The starting design is a nanobody that sits against a DUF4377 domain-containing protein from Cyanophyceae, reaching it mainly with CDR2 and CDR3.

Target sequence: MLSALLGLGTVAIAACTAPEESAETSPDAEIVTLYVGPEKVECVGVAPQQCLQVRYSLADEYELFYSSINGFNYEPGYEYELIVQKTPVENPPADASSIEWTLVDVGSQTPAETNP

Starting nanobody: QVQLQESGGGTVQPGGSLKLSCSAAPEIASRLRIMGWFRQAPGQEREFVAGILRSGRYTYYADSVKGRFTISRDNAMNAVYLQMNSVKAEDTAVYYCAAAERVGRVSRPEDYDYWGQGTQVTVSS

This is the structural model for those sequences.
Amino acid sequence: MLSALLGLGTVAIAACTAPEESAETSPDAEIVTLYVGPEKVECVGVAPQQCLQVRYSLADEYELFYSSINGFNYEPGYEYELIVQKTPVENPPADASSIEWTLVDVGSQTPAETNP
Amino acid sequence: QVQLQESGGGTVQPGGSLKLSCSAAPEIASRLRIMGWFRQAPGQEREFVAGILRSGRYTYYADSVKGRFTISRDNAMNAVYLQMNSVKAEDTAVYYCAAAERVGRVSRPEDYDYWGQGTQVTVSS
């Protein structure tokens, strides 16, 4: 039995030399707080997807959030307070959001309580 | 009690450089999410110049100053700086340091919680 299988080398060690630049952003940018719930739910935007659940105040009910938040590494099971920048997208593609959401800080990340 | 303290204003020739500084009082510094600079010339409304978020990685500039002014931050000193290069006559104004714990629009003065007393910058030959 010949066992010479080629090992899949991970080839993509791209040394990310992306320039570390302060993001040059519009002075029209808006900074908001989003409170993100501990589970995504199924939703339908352009196609079936998973939506974050967000609220804009701790007094609000959670709403479906159909956009993504750039730089946000979501983990289920946590409640988040996120500080995000909203940036208008000029001339967005026809089926794309007119708002770009970017994480600029994490205020808190707290394990959601589960009642057994 | 002084919560934001500016320094570095003065007279500079066109094409010259000047650096403004602003320090935040320790009792507010950890709550600030943004610090920045506004300016007001006589007979004009206060206008946004530059802003910087707490991490120092996100900066914002009015179009009129892009490429000439640089905002930077020193978190150990609770301070922000405005490096003004290639200054023009239209840069003449009182410059105000401003800061917010929760800011909505970066360029809206009404969204800032704390203000310095202002420092005069005069560009004259």

Residues are numbered sequentially along each chain, not by an antibody scheme. The binder's CDR3 runs along the target from P27 to I31, where a loop leads into a strand, and pairs with it through backbone hydrogen bonds. CDR2 covers the earlier part of that loop and the target's strand residues Q85, V104 and D105. From CDR1, R33 forms a salt bridge with the target's E81. All structures and outcomes here are computed, and none has been checked by experiment.

## Candidate 1: position 60

The first change is Y to F at position 60, in CDR2. The tyrosine lies against the target's T25, A29 and Q85 and hydrogen bonds to Q85.

This candidate ranks far lower, and the starting design stays. The model cannot place the variant reliably. Phenylalanine lacks only the hydroxyl, so the bond to Q85 may matter in this particular arrangement of the loops.

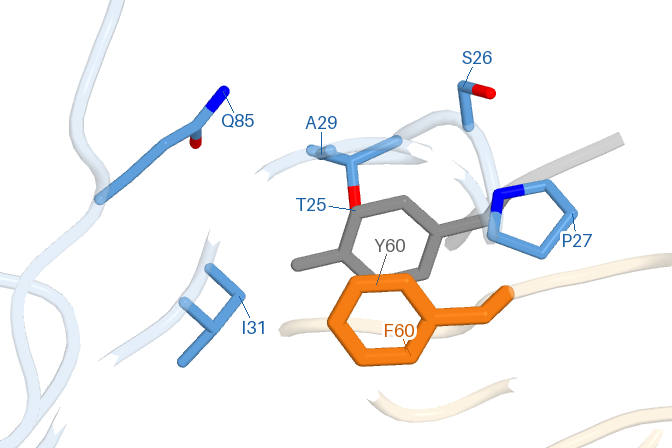
Y to F at position 60, with the old side chain in gray, the new one in orange and target residues including T25, A29 and Q85 in blue. In every panel, a dashed line is a polar contact in that particular model; the text follows the consensus of the predictions, so the two can differ.

## Candidate 2: positions 55, 59 and 104

Three changes come together: S to H at position 55, T to G at position 59 and G to S at position 104. The binder's S55 has no consistent contact, while T59 and G104 use their backbones to bond to the target's T25 and I31, respectively.

The modelled interaction gets stronger, and all three are carried forward. The binder shifts: H55 makes a backbone hydrogen bond to the target's D105, G59 only grazes T25, and S104 keeps the pairing with I31. The binder's V106 adds a backbone bond to P27, while R54 loses its salt bridge to D105. Better backbone pairing may explain the gain, but no single change can take the credit.

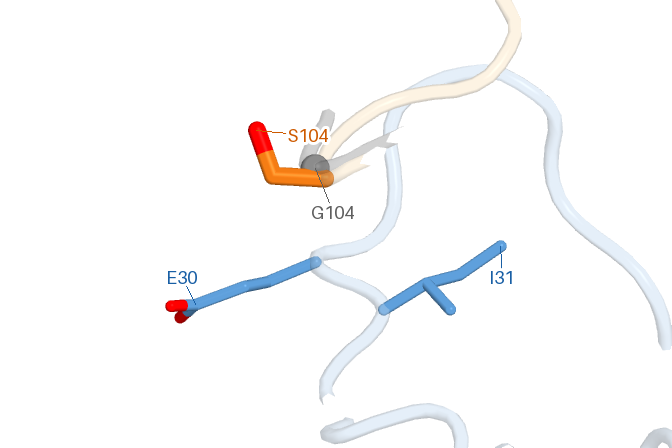
G to S at position 104, beside the target's E30 and I31.

## Candidate 3: positions 60, 104 and 107

Next come Y to H at position 60, S to W at position 104 and S to W at position 107. Y60 rests on the target's T25 and S26, S104 pairs with I31, and S107 bonds to P27 and D28.

The combination is predicted to be strongly deleterious and is dropped. No dependable pose emerges. Two tryptophans may crowd a stretch where the backbones need to approach closely, though the histidine could also be responsible.

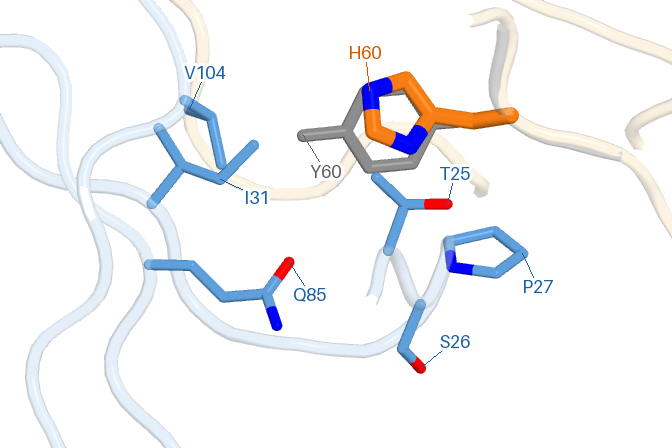
Y to H at position 60, laid onto the earlier pose near the target's T25, S26, P27 and Q85.

## Candidate 4: position 60

Here the change is Y to D at position 60, replacing the ring that lies on the target's T25 and S26.

The candidate ranks lower and is set aside. The binder docks differently, with D60 hydrogen bonding to the target's Y35, S57 and L58. A short, charged side chain probably cannot stand in for the ring at the original site, which is already rich in acidic residues.

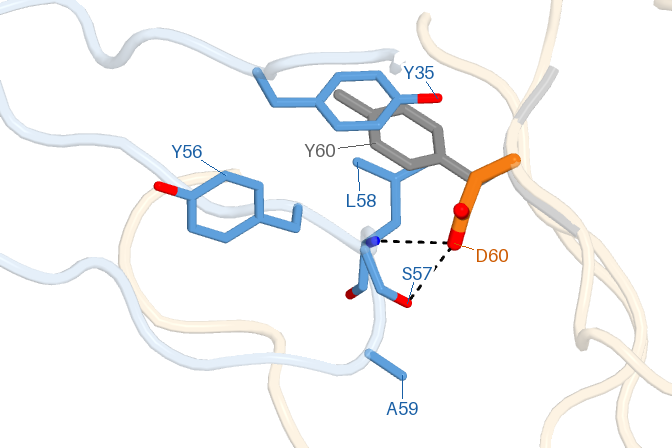
Y to D at position 60, with the old binder laid onto the new pose by the target's Y35, S57 and L58.

## Candidate 5: position 53

This candidate changes L to Y at position 53, in CDR2. The leucine touches the target's V104 and D105.

The change is predicted to strengthen binding and joins the best design so far. Y53 keeps both contacts and also reaches the target's I83, probably because its ring covers more of this nonpolar strand surface. Elsewhere, G59 gains a backbone bond to the target's T25, while R33 loses its bond to T33 and R105 its contact with E30.

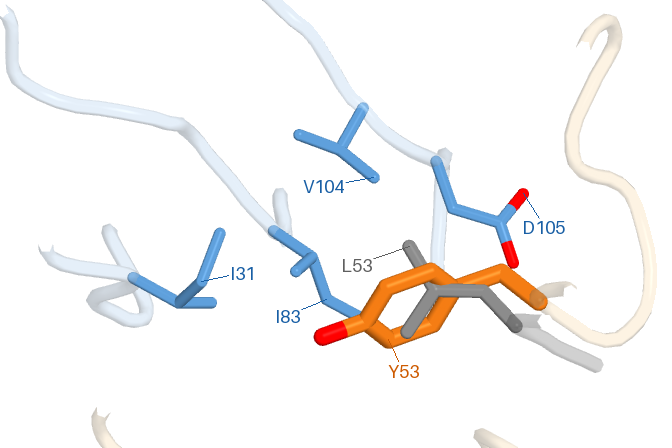
L to Y at position 53, among the target's I31, I83, V104 and D105.

## Candidate 6: position 54

Next door, the change is R to Y at position 54. The arginine now only brushes the target's D105.

The modelled interaction gets much weaker, so R54 stays. The variant has no trustworthy pose. Such a faint contact does not explain so large a drop, although positive charge may help near an acidic surface.

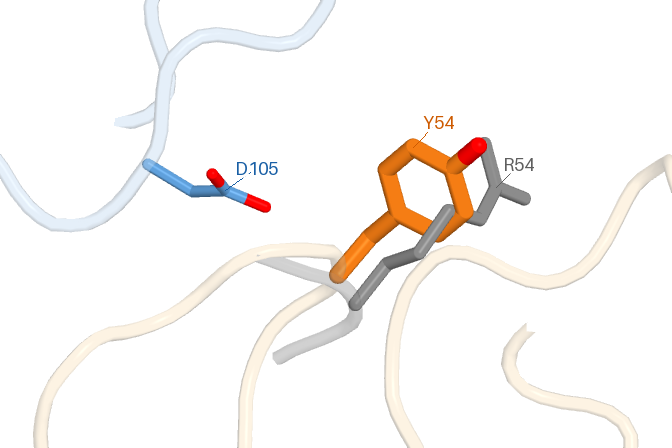
R to Y at position 54, laid onto the earlier pose near the target's D105.

## Candidate 7: position 103

In CDR3, the change is V to Y at position 103. The valine makes only marginal contact with the target's I31.

This one ranks far lower and is discarded. Y103 lies against the target's I83, D105 and G107 and hydrogen bonds to D105. However, the binder's R33 and Y53 both lose I83, and G59 loses its bond to T25. The new ring seems to gain its contacts by displacing its neighbours.

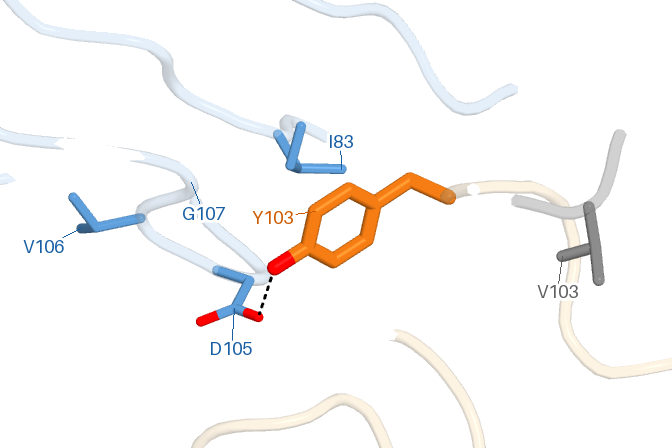
V to Y at position 103, with the old binder laid onto the new pose by the target's I83, D105 and G107.

## Candidate 8: position 33

The change in CDR1 is R to H at position 33. The arginine forms a salt bridge with the target's E81 and leans on I83.

Binding is predicted to weaken sharply, and the arginine is kept. H33 scarcely reaches the target's Y35 and E81, and the bonds from G59 to T25 and from Y60 to Q85 disappear. Those distant losses suggest that the histidine unsettles how the whole binder sits, beyond any effect on the salt bridge.

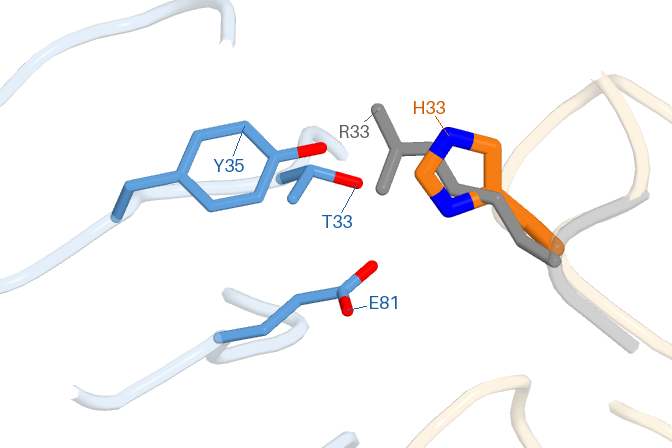
R to H at position 33, with the old binder laid onto the new pose by the target's T33, Y35 and E81.

## Candidate 9: position 60

This time the change is Y to N at position 60. The tyrosine now contacts the target's T25, S26, P27 and V104 and hydrogen bonds to Q85.

The prediction is strongly deleterious, with no convincing pose, so the best design so far stands. Asparagine can form hydrogen bonds, but it is probably too small and polar to replace the ring's broad packing surface.

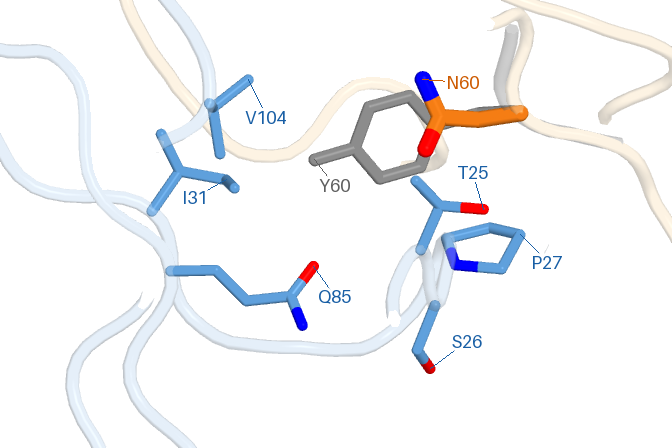
Y to N at position 60, laid onto the earlier pose near the target's T25, S26, P27, Q85 and V104.

## Candidate 10: positions 53, 58 and 105

The changes are Y to I at position 53, Y to L at position 58 and R to Y at position 105. Y53 covers the target's I83, V104 and D105, Y58 grazes T25, and the binder's R105 rests on D28.

Together they rank far lower, and none is kept. I53 falls short of the target's I83, L58 settles on T25, and Y105 moves to A29 and E30. The binder's H55 loses its backbone bond to D105, and its V106 and S107 lose their backbone pairing with P27. That loosening is a plausible cause, though it cannot be traced to one change.

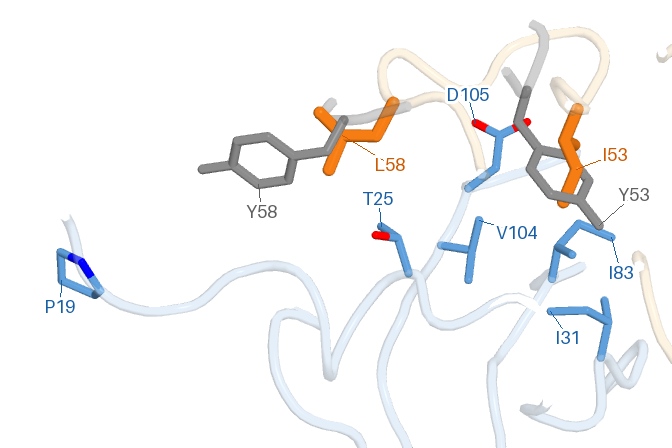
Y to I at position 53 and Y to L at position 58, near the target's T25, I83, V104 and D105.

## Candidate 11: position 60

The change is Y to F at position 60, now in a design carrying the changes from candidates 2 and 5. The tyrosine touches the target's T25, S26, P27 and V104 and bonds to Q85.

It ranks higher and becomes the best design so far. F60 gives up the Q85 bond, keeps the other contacts and adds the target's I31. With the binder shifted, the ring seems to occupy a more nonpolar spot where the hydroxyl is no longer useful. The same change failed in candidate 1, so its effect depends on the surrounding design.

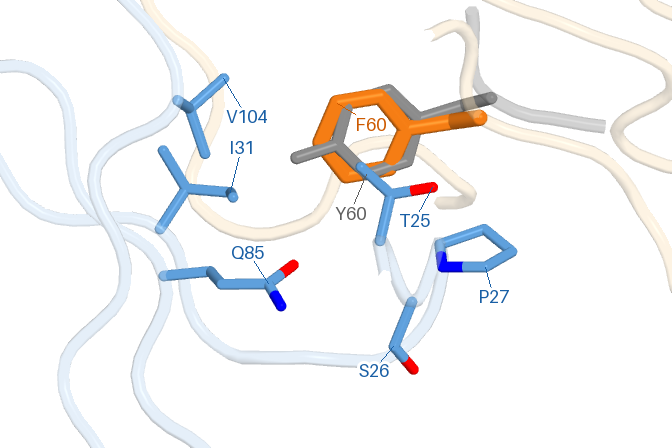
Y to F at position 60, among the target's T25, S26, P27, I31, Q85 and V104.

## Candidate 12: position 106

Here the change is V to I at position 106, in CDR3. The valine touches the target's P27 and I31 and pairs with the backbone of P27.

The modelled interaction becomes far weaker, and the valine stays. The model finds no reliable placement. Isoleucine adds just one carbon, which suggests that there is little spare room here.

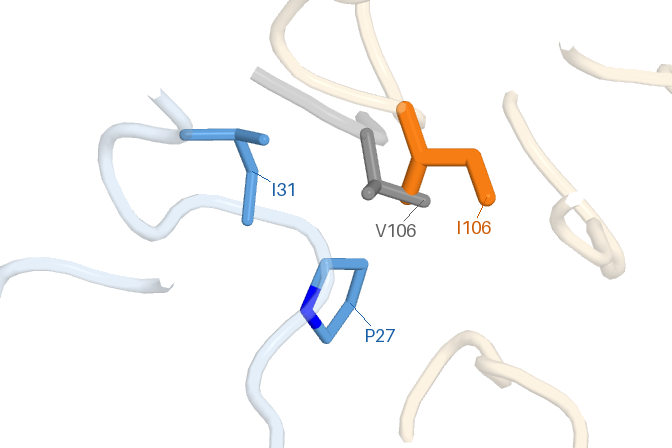
V to I at position 106, beside the target's P27 and I31.

## Candidate 13: position 57

This candidate changes R to L at position 57, a CDR2 residue with no lasting target contact.

The change is predicted to be neutral and is not carried forward. L57 only skims the target's V104, so the position probably lies too far out to contribute much.

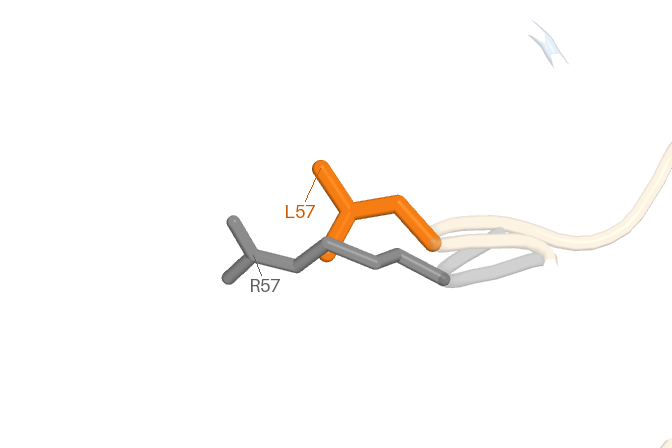
R to L at position 57, with no target residue close enough to be drawn.

## Candidate 14: position 33

The change is R to G at position 33, removing the side chain that pairs with the target's E81 and touches I83.

The ranking is about the same, and R33 is retained. G33 makes no regular contact, and the binder's R102 loses its hydrogen bond to the target's T33. The R33 salt bridge thus looks dispensable here, perhaps because R102 also pairs with E81. Histidine's earlier penalty may have come from an awkward fit of its ring.

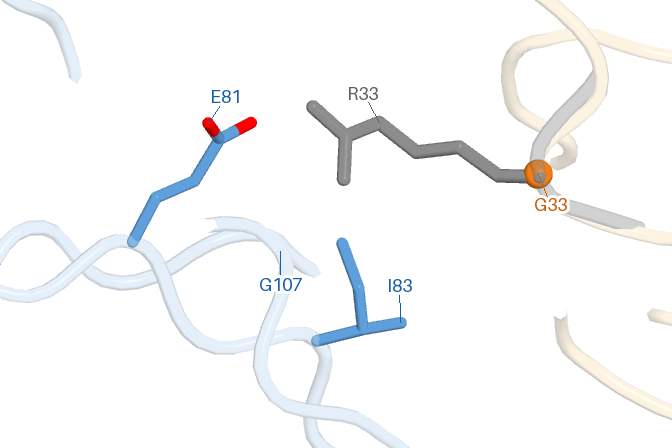
R to G at position 33, near the target's E81, I83 and G107.

## Candidate 15: positions 33, 53 and 104

The changes are R to Y at position 33, Y to W at position 53 and S to T at position 104. R33 contacts the target's E81 and I83, Y53 covers I83, V104 and D105, and S104 pairs with I31.

The set is predicted to weaken binding greatly and is dropped. Y33 hardly meets the target's I83 and G107, while T104 keeps the backbone pairing. W53 extends to I31, which F60 loses. The two rings may compete for space, or a ring at position 33 may again fit poorly.

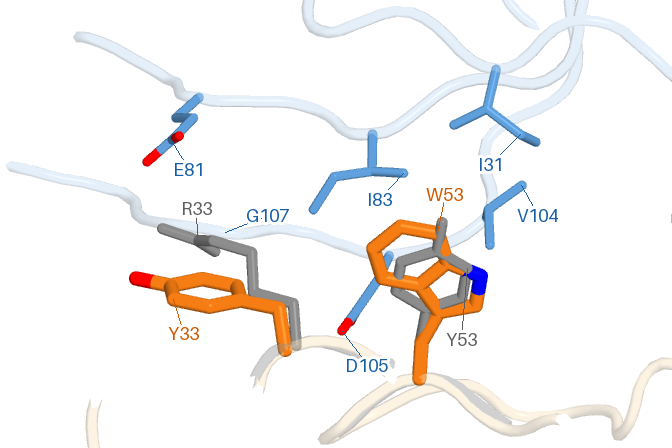
Y to W at position 53 and R to Y at position 33, near the target's I31, E81, I83, V104 and D105.

## Candidate 16: positions 54, 105 and 106

This candidate combines R to S at position 54, R to Y at position 105 and V to I at position 106. R54 brushes the target's D105, R105 touches E30 and bonds to the backbone of D28, and the binder's V106 contacts P27 and I31.

It ranks far lower, leaving the best design so far unchanged. S54 remains marginal, Y105 lies on the target's A29 and E30, and I106 keeps only side-on packing with P27, without the backbone bond. F60 loses P27, and R102 loses T33 and E81. The isoleucine was costly alone and may be enough to explain this, though removing two arginines could contribute.

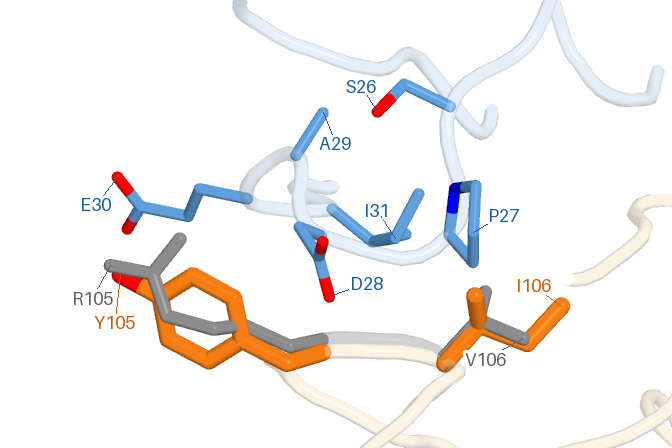
R to Y at position 105 and V to I at position 106, along the target's S26 to I31.

## The final design

The overall best is candidate 11: QVQLQESGGGTVQPGGSLKLSCSAAPEIASRLRIMGWFRQAPGQEREFVAGIYRHGRYGFYADSVKGRFTISRDNAMNAVYLQMNSVKAEDTAVYYCAAAERVSRVSRPEDYDYWGQGTQVTVSS

It differs from the start by Y53, H55, G59, F60 and S104. It ranks far higher than the starting design, and its predicted interface is moderately confident.

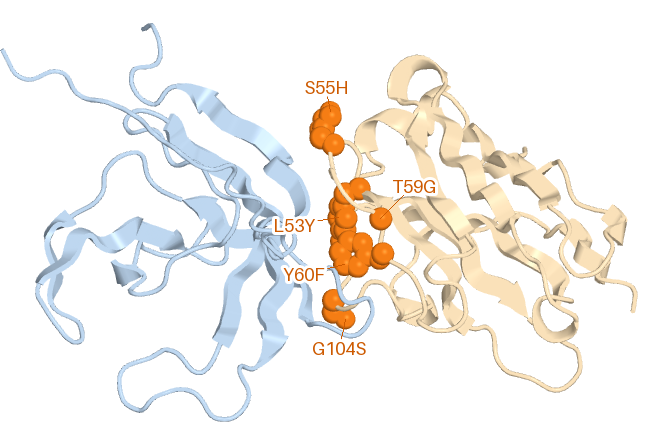
The final complex, with the target in pale blue, the binder in pale orange and the side chains that differ from the start as orange spheres.

The predictions favor a binder that pairs its CDR3 backbone with the target's P27 to I31 stretch. Compact side chains suit binder positions 104, 106 and 107, with valine preferred over isoleucine at 106. In CDR2, they favor tyrosine at 53 to span the target's I83, V104 and D105. At 60 they favor an aromatic ring against T25 to P27, with phenylalanine preferred only once the other changes are in place. H55 and G59 add backbone bonds, though neither was tried alone.

Arginines at binder positions 54, 102 and 105 plausibly suit this acidic surface, although the evidence for charge is indirect, and those at 33 and 57 appear replaceable. The predictions argue against small polar residues at 60, histidine at 33, tyrosine at 54 or 103, and any added bulk that disturbs the backbone pairing.